# Minibinder variants against a DUF4426 domain-containing protein

The target was a DUF4426 domain-containing protein from Pseudomonadota.

Target sequence: MKILFSSLLAISMLIGSSVQAQVPLLPDGETMLLTVFLKHDQTMNNSQRGELLEKTGFNDTFPPEGVEIVDHYVMMGIGQVIVLRMPPDHLRRVNVAIELGAWGAYQTEFYITYDLAEARRAAAAQ

Starting binder: SPDTPEEAEAEWNRLLDAGEELNKLNTRLFPEGPGASDAEWDALVKRTKEVLKGFDDLIARNS

The two are predicted to dock like this:
């Protein structure tokens, strides 16, 4: 096994068949993943949160242009997780969209994300 | 050419540390002011590309 970065990173062959190129790529084809956590403010109930999101229009304006939602999960009782794909130069517009749309309703966190499973699959196919 | 296990782990940890710093910078660029400069955003984008390419290169040479 050639891909061992530690026992925590044990490498295995992954078989994937799905394609999700729904976001227009830049001419050079470069994209990245970003994971956004939208965590509940414990001082706010669900109706209050919904009212704020309606006022900002977050659910109608997110994601911003050029940004694709590739995974979207509800973590029952905690909040939501959204995995975004976009060119790296769109990081600014994501930050702006979250600030304008989600602040006040959520506590927000951003994590630059690397798809290790896809990287292993791509490397194995070469 | 493949790294030794020790070399691969060291580079992996270096890239993880760099990614953590990028997350802090990304978060700071908005909460800390009316807006970071274009130069600061350009630097974040460039460094993000470098770190992600570093992961790609590490995986590829150790596959």
């Amino acid at each position: 096994m050639k891909i061992l970065f530690s026992s925590l990173l044990a490498i295995s062959m992954l078989i994937g068949s799905s394609v999700q190129a729904q976001v227009p790529l830049l001419p050079d084809g470069e994209t990245m993943l970003l994971t956004v956590f939208l965590k509940h403010d414990q001082t706010m109930n669900n109706s209050q949160r919904g009212e704020l999101l309606e006022k900002t229009g977050f659910n109608d304006t997110f994601p911003p242009e050029g940004v694709e939602i590739v995974d979207h999960y509800v973590m029952m009782g905690i909040g939501q997780v959204i995995v975004l794909r976009m060119p790296p130069d769109h990081l600014r517009r994501v930050n702006v969209a979250i600030e304008l749309g989600a602040w006040g309703a959520y506590q927000t966190e951003f994590y630059i994300t690397y798809d290790l499973a896809e990287a292993r699959r791509a490397a194995a196919a070469q | 050419s493949p790294d030794t296990p020790e070399e691969a782990e060291a580079e992996w940890n270096r890239l993880l540390d760099a990614g953590e710093e990028l997350n802090k910078l990304n978060t700071r660029l908005f909460p800390e002011g009316p807006g970071a400069s274009d130069a600061e955003w350009d630097a974040l984008v460039k460094r993000t590309k470098e770190v992600l390419k570093g992961f790609d290169d590490l995986i590829a040479r150790n596959s």

Nothing here was measured in a lab: the structures were computed, and each effect was judged from how a prediction rated the interface.

## Along the two binder helices

The first variant combined N23->M in helix 1 with W41->Q in helix 2, and its predicted affinity was lower than that of the starting design, which remained the incumbent. N23 had hydrogen-bonded to the backbone of target I112. Methionine lay against target Y111 and I112 but could not supply that bond. W41 had covered target L91, R92 and N95, whereas glutamine kept only R92 of these and added a hydrogen bond to the target's D89 backbone. Either the missing bond at 23 or the missing ring at 41 could have been responsible.

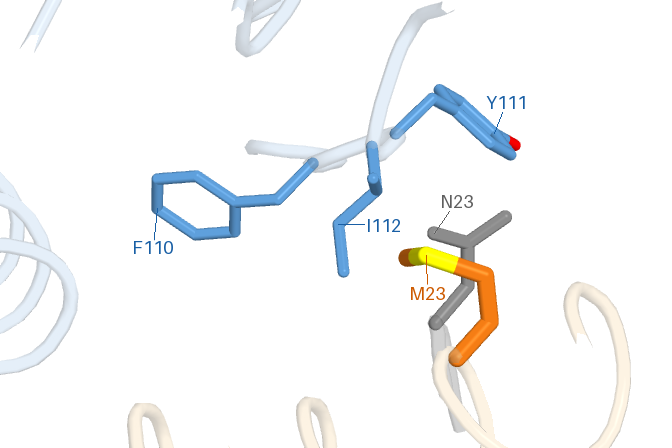
N23->M beside target F110, Y111 and I112, with the old side chain in gray, the new one in orange and target residues in blue. Each close-up shows one of several predicted models, with close polar atoms joined by dashes; the text counts only contacts that most of the models share.

I59->F, near the end of helix 2, left predicted affinity about the same and was not kept. Isoleucine had rested against target L116 and A119. Phenylalanine retained both and also reached target F5 and Y114, while the binder settled into a different position. Touching more residues did not by itself make a better interface.

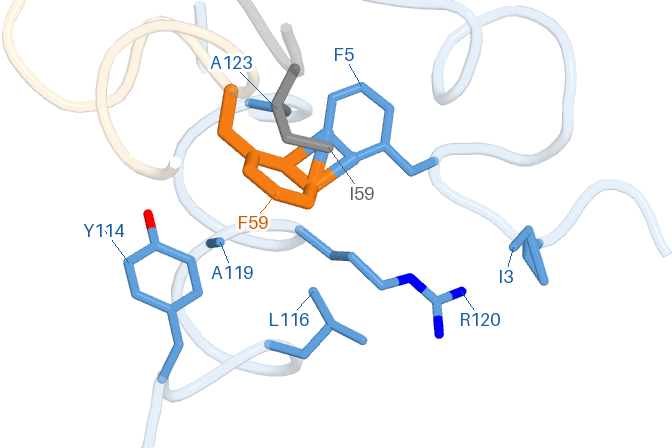
I59->F among target F5, Y114, L116 and A119.

N26->L, in helix 1, was predicted to stabilize the complex and became the incumbent. Asparagine had donated or accepted a hydrogen bond at target N95. Leucine gave that up and nestled against target F110 and I112, while binder N23 gained a hydrogen bond to the backbone of F110. The likely explanation is that these nonpolar strand residues were better served by a hydrocarbon side chain than by an amide, which is costly to strip of water.

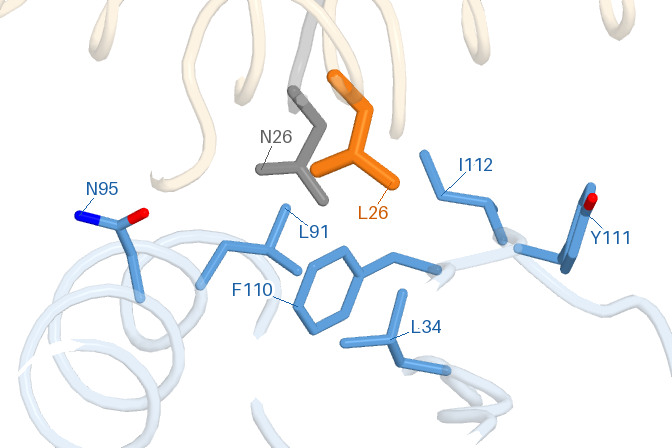
N26->L with target L91, N95, F110 and I112.

## Helix 2 and the chain ends

With T4->S, predicted affinity was essentially unchanged, and the incumbent stayed. This position lay in the binder's N-terminal loop, where neither threonine nor serine made lasting contact with the target.

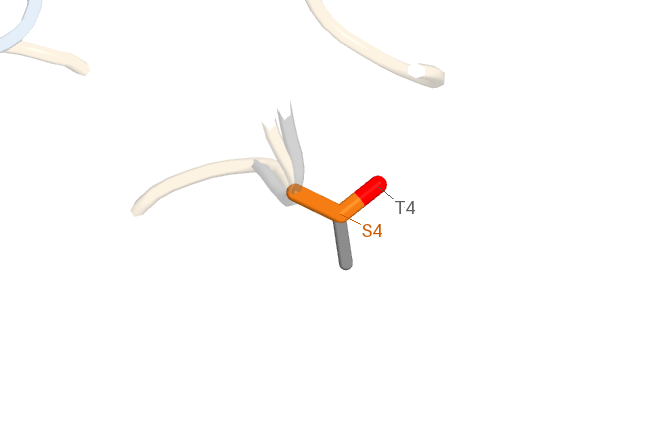
T4->S, with no target residue near enough to draw.

The helix 2 replacement T48->Y was predicted to impair binding and was dropped. Threonine had fitted against target M32 and I112. Tyrosine kept those, reached target P88 and hydrogen-bonded to the backbone of target T31, but the binder moved. Although its L26 picked up target L91, its L44, V45 and K49 lost their contacts with L91, D89 and P88, respectively. The ring was probably too large for the space, making its own contacts at the expense of the rest of the helix.

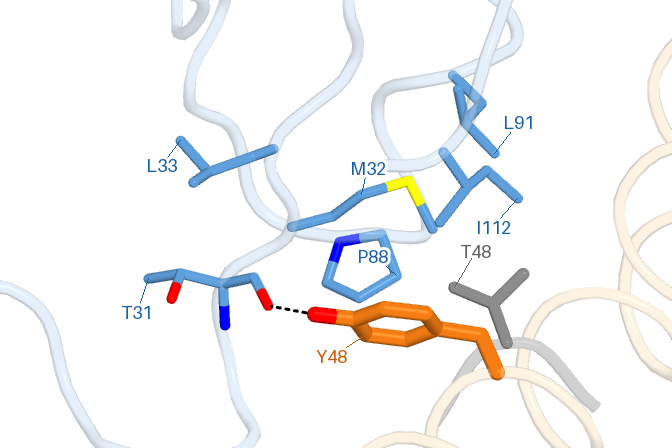
T48->Y amid target T31, M32, P88 and I112.

At the binder's C-terminus, S63->Q made no appreciable difference to predicted affinity and was not adopted. Serine had grazed target A123. The longer glutamine brushed A124 as well, but both contacts were faint.

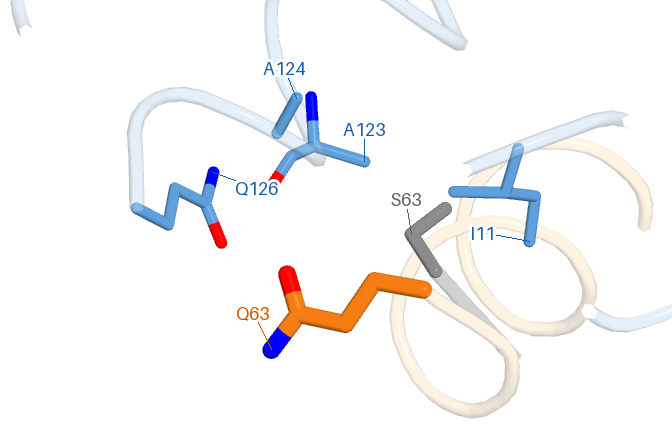
S63->Q near target A123 and A124.

## Around the turn between the helices

Pairing L29->N in helix 1 with V45->W in helix 2 gave about the same predicted affinity as the incumbent, so neither was carried forward. Position 29 exchanged a marginal contact with target N95 for a firmer one with W103, and tryptophan at 45 met the same target P88 and D89 as valine had.

The binder was also repositioned. Its L26 backbone bonded to target N95, and its T27 met target E109 and bonded to the F110 backbone. Meanwhile, binder N23 lost its own bond to F110, and binder F30 came away from N95 and F110. These gains and losses may have roughly cancelled.

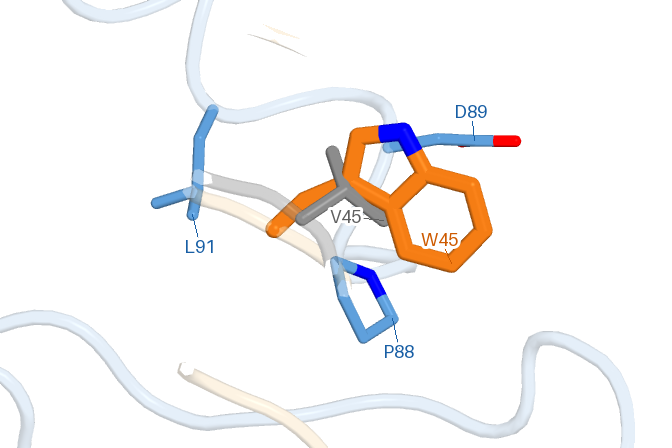
V45->W beside target P88, D89 and L91.

E32->D, at the end of helix 1, was predicted to be neutral and was left behind. Glutamate had only skimmed target W103, and the shorter aspartate had no consistent partner, so there was little to lose.

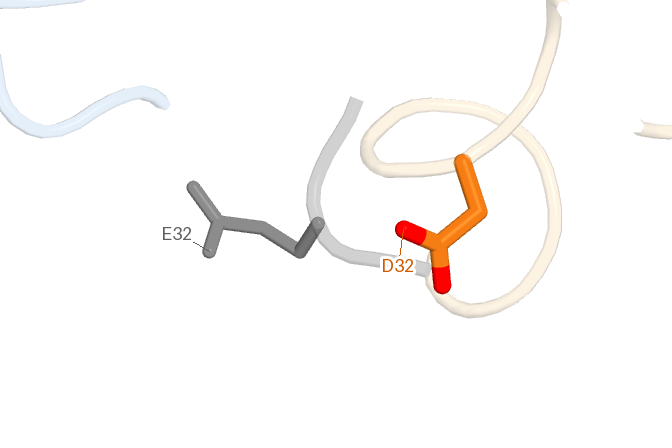
E32->D, with no target residue within drawing range.

The N23->R variant was predicted to bind about as well as the incumbent and did not replace it. Asparagine had hydrogen-bonded to the backbones of target F110 and I112 while lying against Y111. Arginine lost the I112 bond, kept the other interactions and added a hydrogen bond to Y111. Elsewhere, binder P34 came into contact with target E99. An exposed strand edge offers backbone groups to polar side chains, and arginine apparently served them adequately.

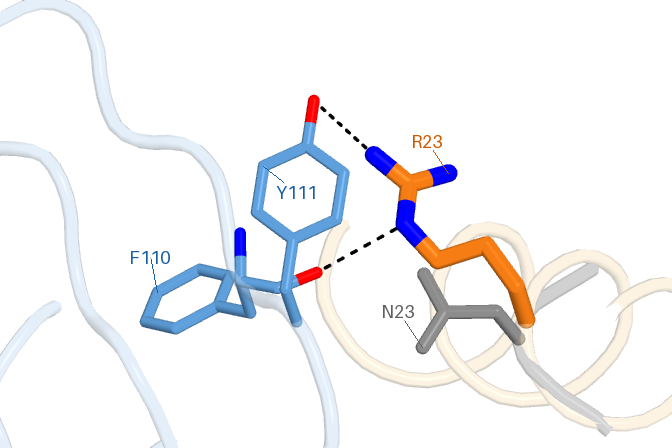
N23->R against target F110 and Y111.

Together, W41->Q and L44->M in helix 2 were predicted to destabilize the complex, and both were discarded. Glutamine touched and hydrogen-bonded to target R92 but lacked the tryptophan's contacts with L91 and N95. Methionine only just reached target L91, which leucine had sat firmly against. New contacts from binder F30 to target R92 and from binder S63 to target A123 did not compensate.

Both variants containing W41->Q had now lowered predicted affinity, which suggested that the broad indole ring mattered here. Each included a second replacement, however, so the blame could not be pinned on position 41.

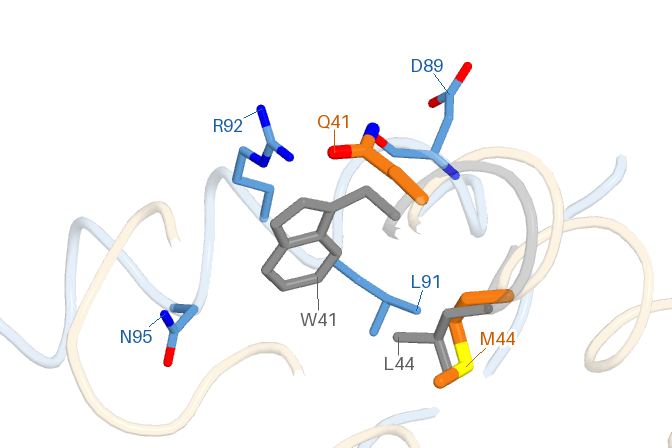
W41->Q and L44->M with target D89, L91, R92 and N95.

## Binder positions 31 and 56

P31->S in helix 1 and D56->V in helix 2, made together, were predicted to improve binding, and this variant became the incumbent. Proline had leaned on target W103, which serine scarcely reached. D56 had lain against target Y114 and hydrogen-bonded to it through both side chain and backbone, while valine contacted target P27 instead. Binder L26 gained target L91, and binder I59 lost target R120. These contacts offered no clear reason for the gain, and this variant alone could not separate the two replacements.

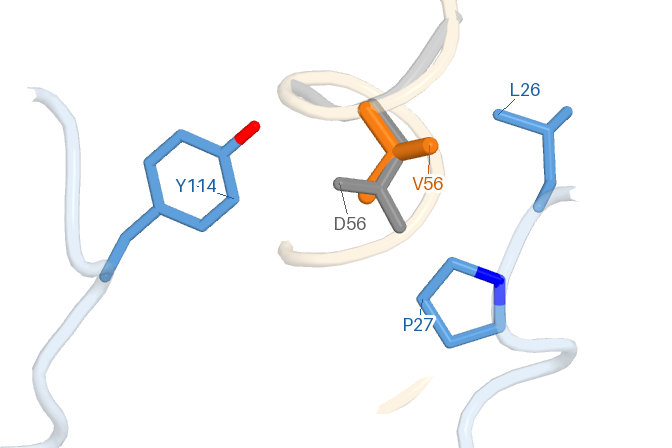
D56->V near target L26, P27 and Y114.

Next came V56->D, and predicted affinity was higher again, making this the incumbent, with S31 retained. Aspartate left target P27 and recovered its contact and hydrogen bonds with Y114. A carboxylate can accept a bond from a tyrosine hydroxyl and valine cannot, which plausibly explains the preference.

This also untangled the previous variant. The new incumbent differed from the N26->L design only by P31->S, so that replacement had supplied the gain in spite of the valine. Its weaker contact with target W103 did not explain why. One possibility is that removing proline's rigid ring let the end of helix 1 settle more comfortably.

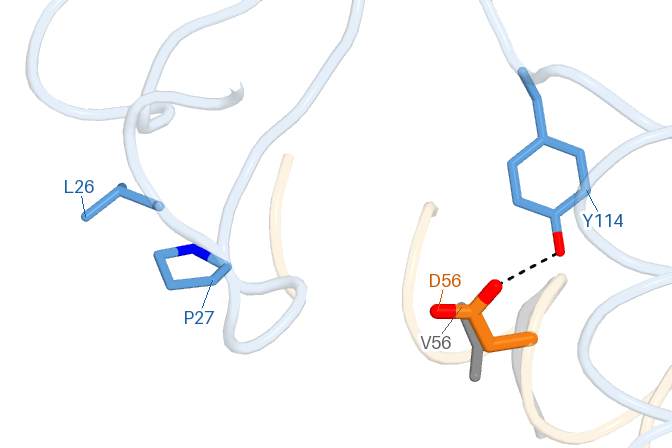
V56->D with target L26, P27 and Y114.

## The termini, the loop and helix 1

On this background, S63->Q had no clear effect on predicted affinity and was not retained. Where serine had been in loose contact with target A123, glutamine lay against A123 and A124 and hydrogen-bonded to the target's R120 backbone. A bond made by a mobile chain end, in competition with water, may be worth little.

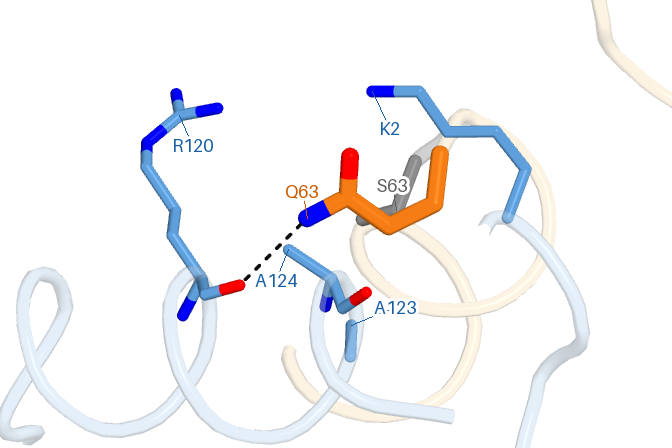
S63->Q alongside target R120, A123 and A124.

T4->S was also tried again, and predicted affinity held level, so threonine stayed. As before, neither side chain engaged the target in a sustained way.

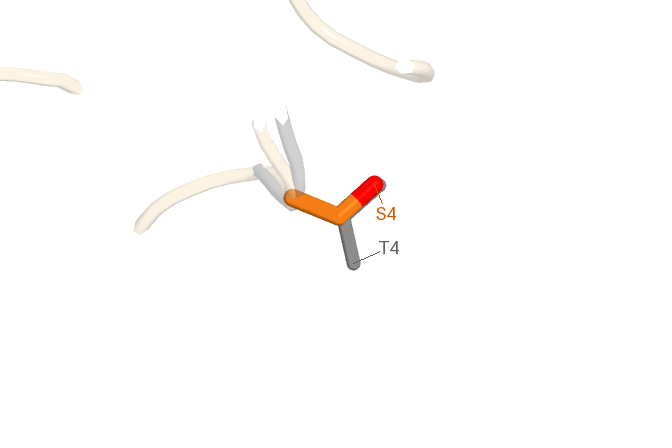
T4->S, with no target residue close enough to show.

In the loop joining the binder's helices, G35->D was predicted neither to improve nor to impair binding, and it was set aside. Glycine had no regular partner on the target, and the added carboxylate found none either.

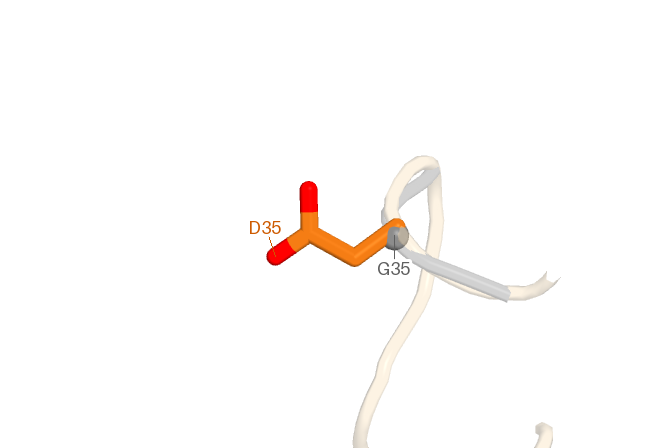
G35->D, with no target residue near enough to appear.

Predicted affinity was much the same after W12->F in helix 1, and the incumbent stood. Both rings rested on target L116, so the smaller aromatic seemed sufficient for this nonpolar contact.

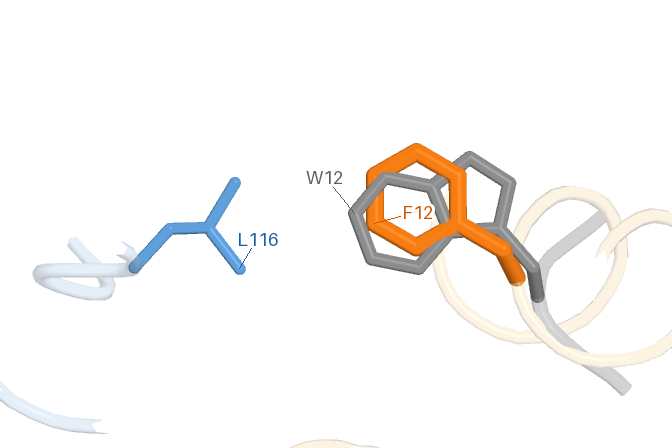
W12->F next to target L116.

The loop replacement A36->E produced no real change in predicted affinity and was not taken up. Alanine and glutamate both made only glancing contact with target R92. Placing an acid near an arginine did not guarantee a salt bridge, and binder D38 already provided one in the incumbent.

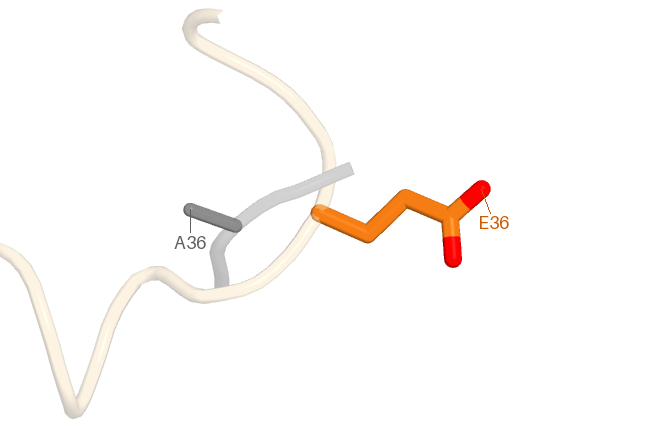
A36->E, with no target residue close enough to draw.

## The whole interface

The best design overall carried N26->L and P31->S, with the original D56 restored. Its predicted affinity was far higher than that of the starting binder, and its interface was modelled with confidence.

Final binder: SPDTPEEAEAEWNRLLDAGEELNKLLTRLFSEGPGASDAEWDALVKRTKEVLKGFDDLIARNS

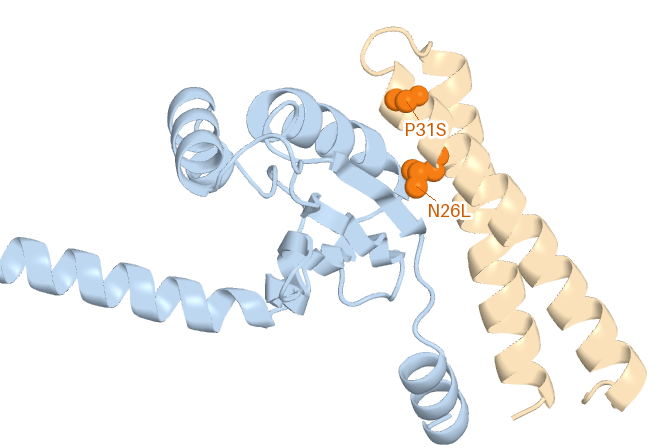
The final complex, with the target in pale blue, the binder in pale orange and side chains that differ from the start as orange spheres.

The predictions favored a binder with nonpolar side chains over target L91, F110 and I112. Leucine at binder position 26 reached all of them and was preferred to asparagine. Binder L22, F30, W41 and L44 surrounded it in the model, with the evidence for W41 and L44 coming only from paired replacements. The compact T48 suited target M32 and I112. Farther along, binder F55 met target Y114, while W12 and I59 covered target L116, and phenylalanine was tolerated at either of those two positions.

The favored polar residues had specific partners: aspartate at binder 56 for target Y114, and asparagine or arginine at 23 for the backbone of the F110 to I112 strand. Binder D38 paired with target R92, though its contribution was never tested. Serine was preferred to proline at binder 31.

The predictions argued against tyrosine at binder 48, valine at 56 and, less certainly, glutamine at 41. The replacements tried at the chain ends and in the connecting loop brought no predicted benefit, even when they added contacts.